Scientist: The target is a NUDIX hydrolase from an unclassified Desulfovibrio: MKRQVVCPHCGEPYSSYKNPTPTADVVIYSPDRGVVIISRANEPVGFALPGGFIEEGECAETAAVREMREETGLDVELTGLLGVYSRPDRDPRQHTLTVAFTGRPRNPEALCAGDDAAQAA

The starting nanobody, numbered sequentially, is: DVQLVESGGGLVHPGGSLRLSCAASGRTSSIFNIGWFRQAPGKDREFVAAIFWIGGFPYYADSVQGRFTISRDNDKNSVYLQMNSLKPEDTAVYYCAAADDPGGLGSPGGFNYWGRGTQVTVSS

Computed backbone of the complex, before any changes:
Amino acid sequence: MKRQVVCPHCGEPYSSYKNPTPTADVVIYSPDRGVVIISRANEPVGFALPGGFIEEGECAETAAVREMREETGLDVELTGLLGVYSRPDRDPRQHTLTVAFTGRPRNPEALCAGDDAAQAA
Amino acid sequence: DVQLVESGGGLVHPGGSLRLSCAASGRTSSIFNIGWFRQAPGKDREFVAAIFWIGGFPYYADSVQGRFTISRDNDKNSVYLQMNSLKPEDTAVYYCAAADDPGGLGSPGGFNYWGRGTQVTVSS
């Protein structure tokens, strides 16, 4: 979908594209520990997979591994691709497109029991 | 396309038990999460319990932890909610819901298939 923006130099309107926001999520699975999920007390409140935005210049796989360290403290070996999920209403705040992976933690005992990280067992 | 059909609702005294069933049909191989939400009159729809279809790991809202148990039967494409120690506060329409997105966890917006609902009433 195109949207109108204003040129900061001349003030004339021009069209620009607005795309879904790309993210990467990981289903971190361990047979003896279950699946890692995030329980957030703030925005957005509820359960989510660990994940986050893919930054410009960054491959989706790199973003996935980086986000797992940042959100869970885990060094994750990606084990597969689940798929790409982009239903317009999948996130109530904005249209996201996520690349979802499966992964295995290399350091499962490092999982932080802090505000944002938990395991479903 | 996924279809969800609930059954097992009814009237029960406080402290009693009910078992809800949800039968899934259609493209069930695409489902990542399936579970239950409920809506009491005048309230928003709230998460109750769900289970990862792959791996079978359950998770629960705090208000039902320890009283409700979710389980699945992969052969029948069915999910069950065993509700014990029922309270008047559990009175609601219970909806089966499913997500074909692995991020569909614990919020209504993440679930895109819904049943018609079954009434559960806990009253003296």
């Amino acid at each position: 979908m195109k949207r109108q923006v204003v040129c900061p130099h001349c003030g004339e309107p021009y069209s620009s594209y607005k795309n879904p926001t790309p993210t990467a999520d990981v289903v971190i699975y361990s047979p003896d520990r279950g699946v890692v999920i995030i329980s957030r007390a703030n925005e957005p409140v509820g359960f989510a997979l660990p994940g986050g935005f893919i930054e410009e210049g960054e491959c989706a796989e790199t973003a996935a591994v980086r986000e797992m360290r940042e959100e869970t403290g885990l060094d994750v070996e990606l084990t597969g691709l689940l798929g790409v999920y982009s239903r317009p209403d999948r996130d109530p705040r904005q249209h996201t497109l996520t690349v979802a992976f499966t992964g295995r933690p290399r350091n499962p005992e490092a999982l932080c029991a802090g505000d944002d990280a938990a395991q479903a067992a | 396309d996924v279809q969800l059909v609930e059954s097992g609702g009814g009237l029960v005294h406080p402290g009693g038990s009910l078992r809800l069933s949800c039968a899934a049909s259609g493209r069930t191989s695409s489902i990542f999460n399936i579970g239950w939400f409920r809506q009491a009159p005048g309230k928003d729809r709230e998460f109750v319990a769900a289970i990862f279809w792959i791996g079978g790991f359950p998770y629960y809202a705090d208000s039902v932890q320890g009283r409700f148990t979710i389980s699945r039967d992969n052969d029948k494409n069915s999910v069950y909610l065993q509700m014990n120690s029922l309270k008047p506060e559990d009175t609601a329409v219970y909806y089966c819901a499913a997500a074909d997105d692995p991020g569909g966890l614990g919020s209504p917006g993440g679930f895109n298939y819904w049943g018609r609902g079954t009434q559960v009433t806990v009253s003296s």

Colleague: All structures and binding changes here are computed, not measured.

Scientist: Rank F57S+P102R+G103D against the starting design. Which binds more strongly?

Colleague: The start is predicted to be far stronger. Its Phe57, in CDR2, rests against target Tyr29 and Val35, and its Pro102, in CDR3, against Leu82 and Tyr85. Polar replacements may suit those hydrophobic surfaces poorly, but the variant cannot be placed reliably.

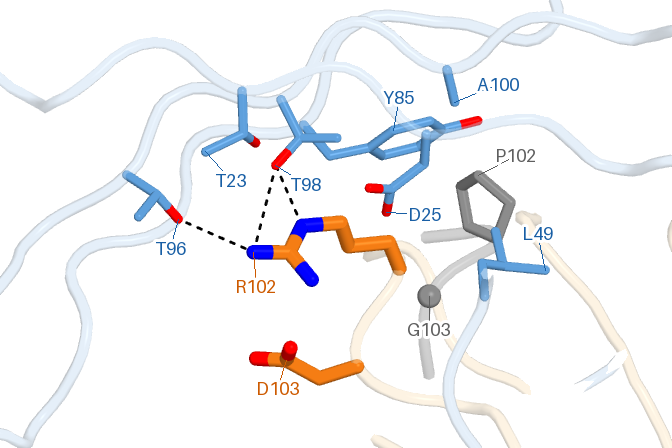
P102R+G103D near target Leu49 and Tyr85, with old side chains gray, new ones orange and target residues blue. Throughout, dashed lines are the polar contacts of just the one model drawn; the text counts only contacts that most of the models share.

Scientist: If the binder carried I54R+G109E, would binding get stronger?

Colleague: Yes, it is predicted to, and this becomes the current lead. Ile54 had no stable contact, whereas Arg54 hydrogen-bonds to the backbone of target Leu82. Glu109 makes no lasting contact. The binder also shifts, so the new bond may not explain the gain.

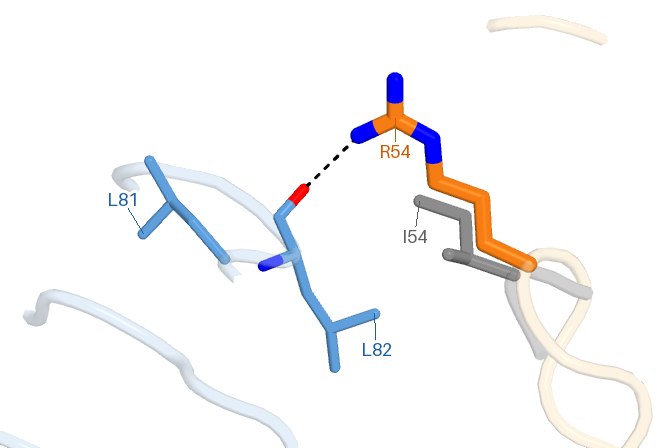
I54R beside target Leu81 and Leu82, with the old binder overlaid on the new pose.

Scientist: Explain what Y59G+L105R does.

Colleague: It severely impairs predicted binding, leaving no dependable pose. Binder Tyr59 touched target Ile37, while Leu105 nestled among target Ile37, Phe47, Ala48 and Leu49. Removing a ring and pushing charge into that greasy patch could both hurt.

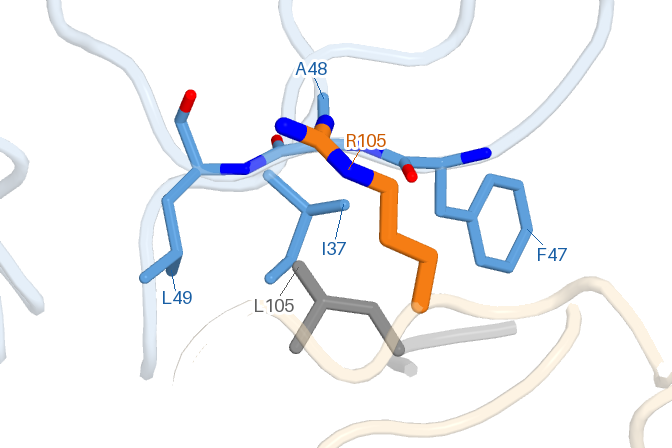
L105R overlaid on the earlier pose, among target Ile37, Phe47, Ala48 and Leu49.

Scientist: How does F52Y+P102M rank against the current lead?

Colleague: The lead is predicted to bind far more strongly. Its Phe52 meets target Val27, Val35 and Leu49, where a hydroxyl might lack a partner, and methionine gives up Pro102's rigidity beside Tyr85. The variant's placement is too uncertain to check either idea.

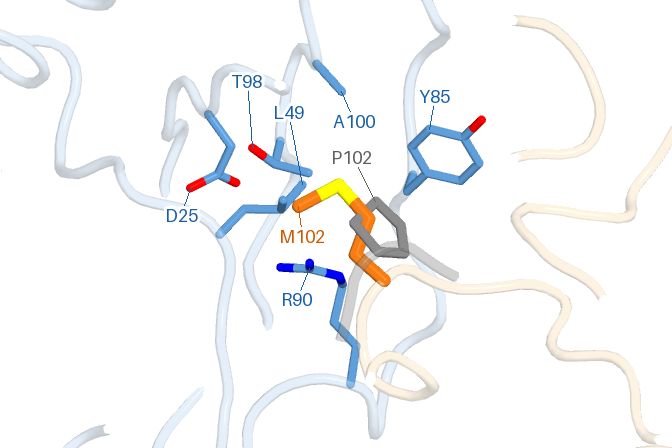
P102M near target Leu49 and Tyr85.

Scientist: Would D101F+G106P strengthen binding?

Colleague: No, it is expected to weaken sharply, with no trustworthy pose. Phenylalanine cannot replace binder Asp101's salt bridge to target Arg90, and proline may strain the loop where Gly106 grazed target Phe47.

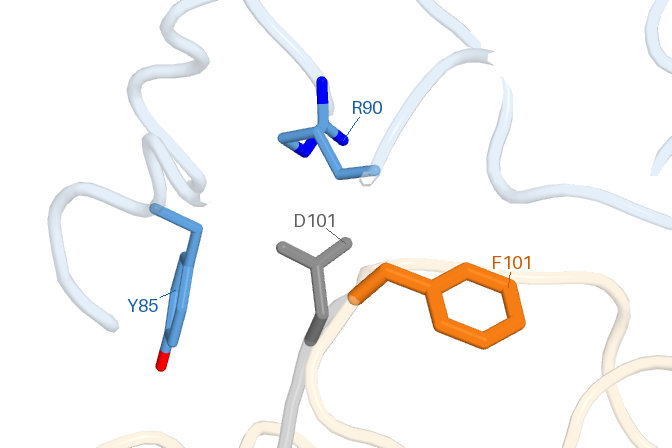
D101F near target Tyr85 and Arg90.

Scientist: What does D100P+D101E do?

Colleague: It impairs predicted binding. Binder Glu101 keeps the salt bridge to target Arg90, but Pro100 loses Asp100's bridge to Arg87. That lost charge pair is the likelier cause.

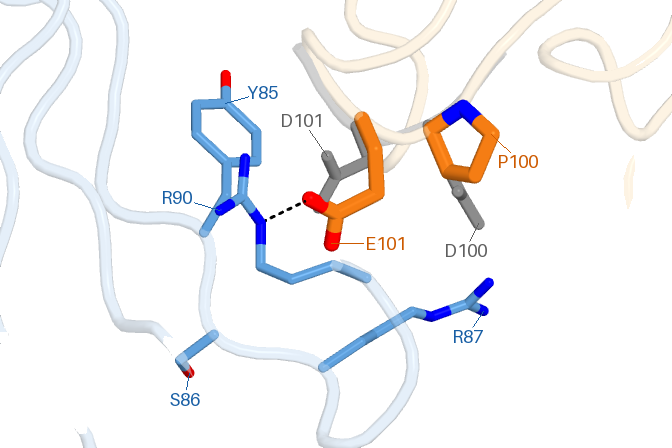
D100P+D101E beside target Arg87 and Arg90.

Scientist: Which binds more strongly, P58E+Y59F+P102A or the current lead?

Colleague: The lead, by prediction. Binder position 58 stays peripheral, Phe59 still meets target Ile37, and Ala102 still meets Tyr85. The binder's framework Phe47 loses contact with the target's own Phe47, but the contacts otherwise explain little.

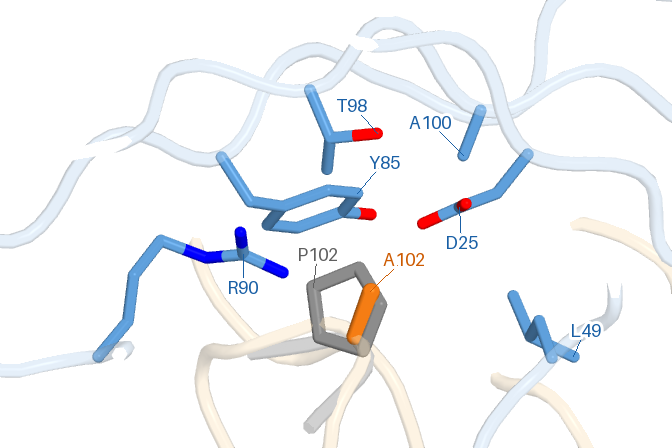
P102A near target Leu49 and Tyr85.

Scientist: Would F32W+D101I+G106I make binding stronger?

Colleague: No, the predictions make it much weaker. Trp32, in CDR1, keeps Phe32's contacts and adds target Ala100. Ile106 presses against target Phe47, but binder Phe47 and Leu105 lose that ring. Ile101 also forfeits the Arg90 salt bridge, which added hydrophobic contact may not repay.

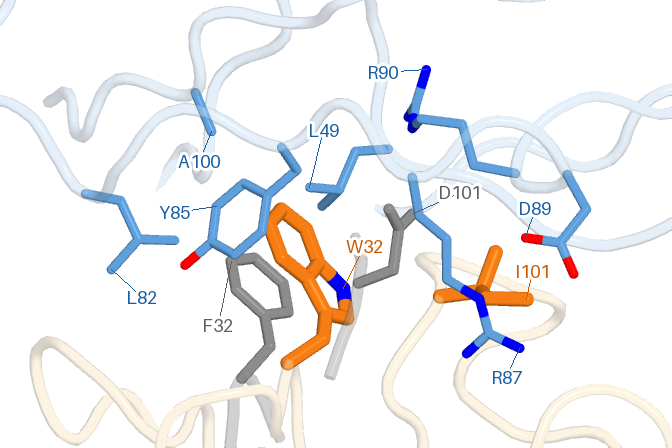
F32W+D101I near target Leu82, Tyr85 and Arg90.

Scientist: Explain the effect of F57W+G106S.

Colleague: It enhances predicted binding, and both mutations carry forward. Binder Trp57 keeps target Tyr29 and Val35 while its larger ring reaches Val27 and Thr102. Ser106 hydrogen-bonds to the backbone of target Phe47, where glycine only brushed past. Either could contribute.

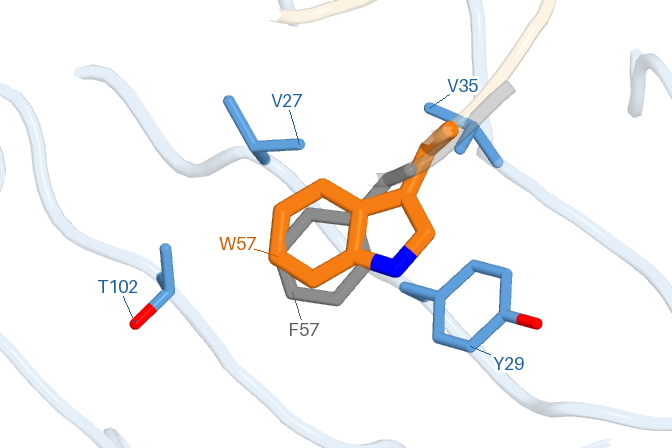
F57W against target Val27, Tyr29, Val35 and Thr102.

Scientist: Rank Y59V+D101W against the current lead.

Colleague: The lead appears far stronger in the predictions. Binder Val59 retains target Ile37 and Phe47, but Trp101 gives up the Arg90 salt bridge while reaching Thr98. The binder shifts, perhaps to accommodate that bulk, and its Phe32 loses Leu49 and Tyr85.

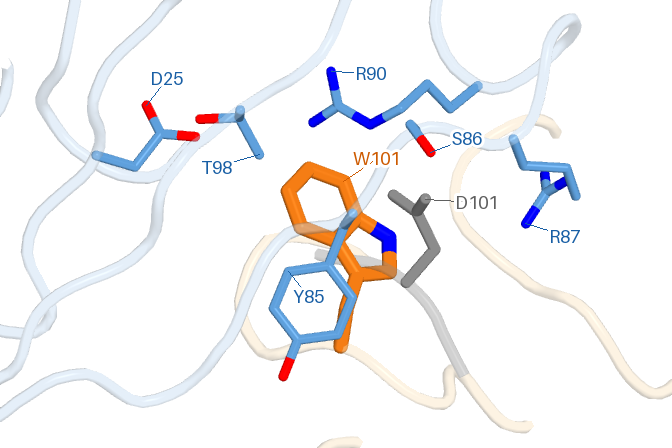
D101W near target Tyr85, Arg90 and Thr98.

Scientist: With N33L+G103E+G104F, would binding get stronger?

Colleague: Yes, it is expected to, making this the current lead. Both glycines hardly met the target. Now Glu103 forms a salt bridge with target Arg90, despite nearby Asp91, and Phe104 lies against Pro44 and Pro92, whose rings suit aromatic partners. Leu33, like Asn33, has no stable contact.

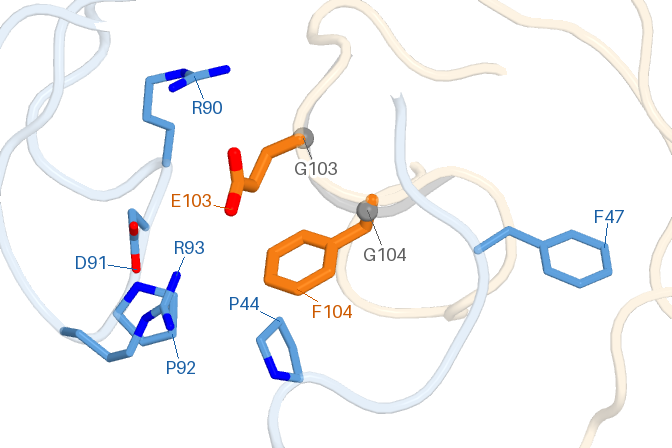
G103E+G104F near target Pro44, Arg90 and Pro92.

Scientist: What does R54I+E103L do?

Colleague: It leaves predicted binding about unchanged, so the lead stays. Ile54 touches target Leu82, as Arg54 does by this stage. Leu103 loses the salt bridge but lies along Arg90 and Asp91 without charge repulsion, possibly an even trade.

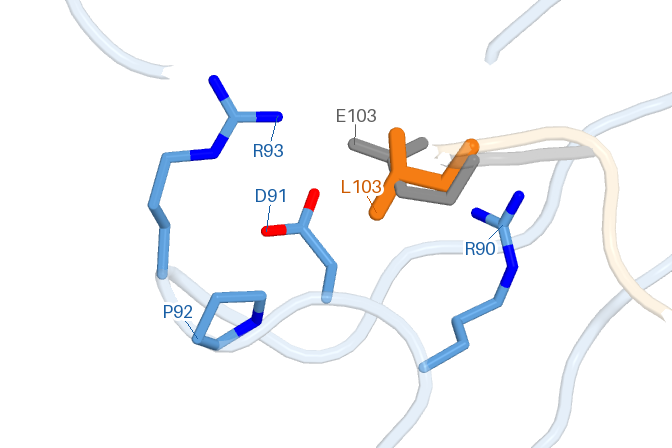
E103L beside target Arg90 and Asp91.

Scientist: How does F104L+L105I compare with the current lead?

Colleague: The lead is predicted to be stronger. Binder Leu104 keeps target Pro44 but exchanges Pro92 for Val45 and Gly46. Ile105 keeps Leu105's backbone hydrogen bond to target Phe47 but no longer nestles against that residue, and binder Phe47 and Tyr59 lose it too. Shape seems to matter beyond hydrophobicity.

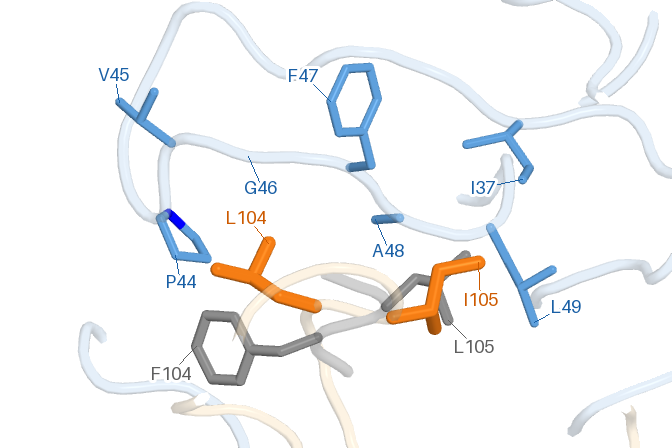
F104L+L105I near target Ile37, Pro44 and Phe47.

Scientist: Would P58Y+D101I strengthen binding?

Colleague: No, modelled binding falls steeply. Binder Tyr58 gains a backbone hydrogen bond with target Ala121, but Ile101 holds Arg90 through its backbone instead of a salt bridge. Every step removing this acid has fared much worse, though always alongside other mutations.

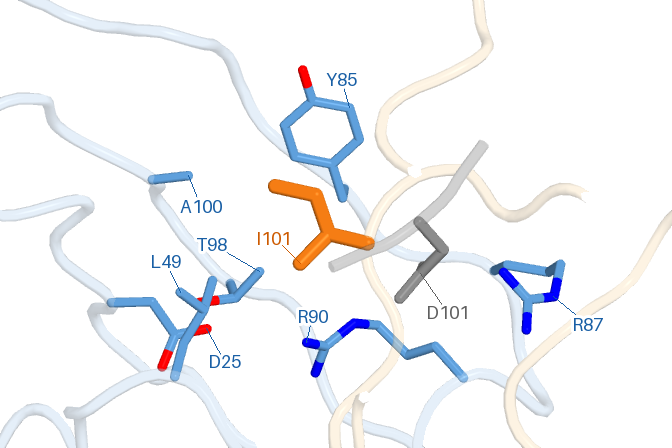
D101I near target Tyr85 and Arg90.

Scientist: Explain what E103S+S106G does.

Colleague: It impairs predicted binding. Binder Ser103 swaps the Arg90 salt bridge for hydrogen bonds, and Gly106 loses serine's bond to target Phe47. Since Leu103 was tolerated without that bridge, the loss may reflect Ser106's removal or the shorter side chain at 103.

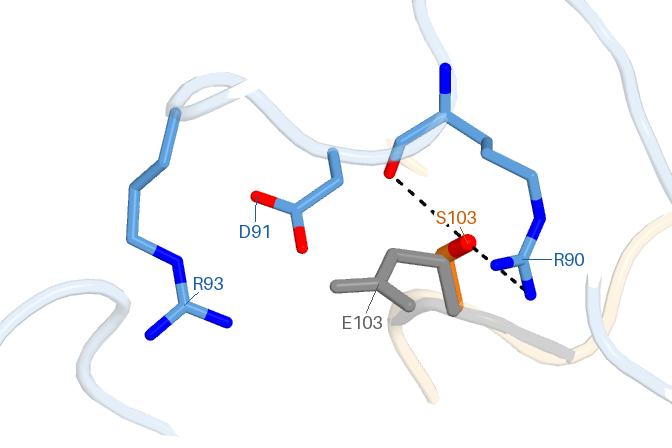
E103S beside target Arg90 and Asp91.

Scientist: Which design is best overall?

Colleague: The one carrying N33L+I54R+F57W+G103E+G104F+S106 in place of Gly106, along with G109E. It has a confidently modelled interface and is predicted to bind far more strongly than the start: DVQLVESGGGLVHPGGSLRLSCAASGRTSSIFLIGWFRQAPGKDREFVAAIFWRGGWPYYADSVQGRFTISRDNDKNSVYLQMNSLKPEDTAVYYCAAADDPEFLSSPEGFNYWGRGTQVTVSS

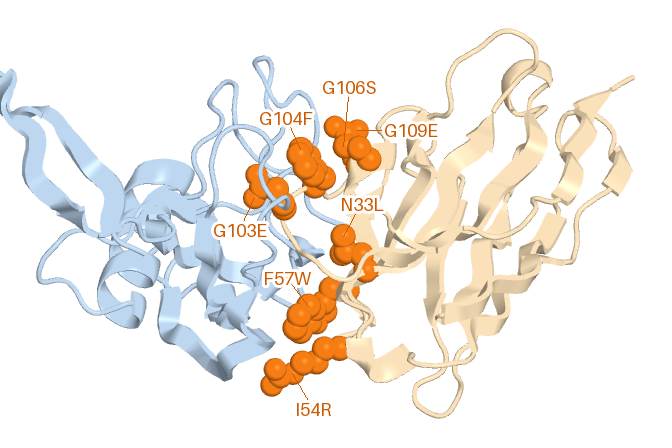
The final complex, target pale blue and binder pale orange, with side chains that differ from the start as orange spheres.

Scientist: So what does this target want from a binder?

Colleague: The predictions favor hydrophobic coverage of its strands and neighboring loop, with acids facing its arginines. On the binder, that means Phe52 and Trp57 around target Val27, Phe32 and Pro102 against Tyr85, and Tyr59 and Leu105 against Ile37 and Phe47. Asp100 and Asp101 pair with Arg87 and Arg90, an aromatic at 104 spans Pro44 and Pro92, and a small hydrogen-bond donor at 106 meets the backbone of target Phe47. Positions 54 and 103 appear more forgiving.

The predictions disfavor hydrophobic residues at 101, replacing Pro102, charge at 105, and proline at 100 or 106. Because mutations always came in groups, each preference remains an inference.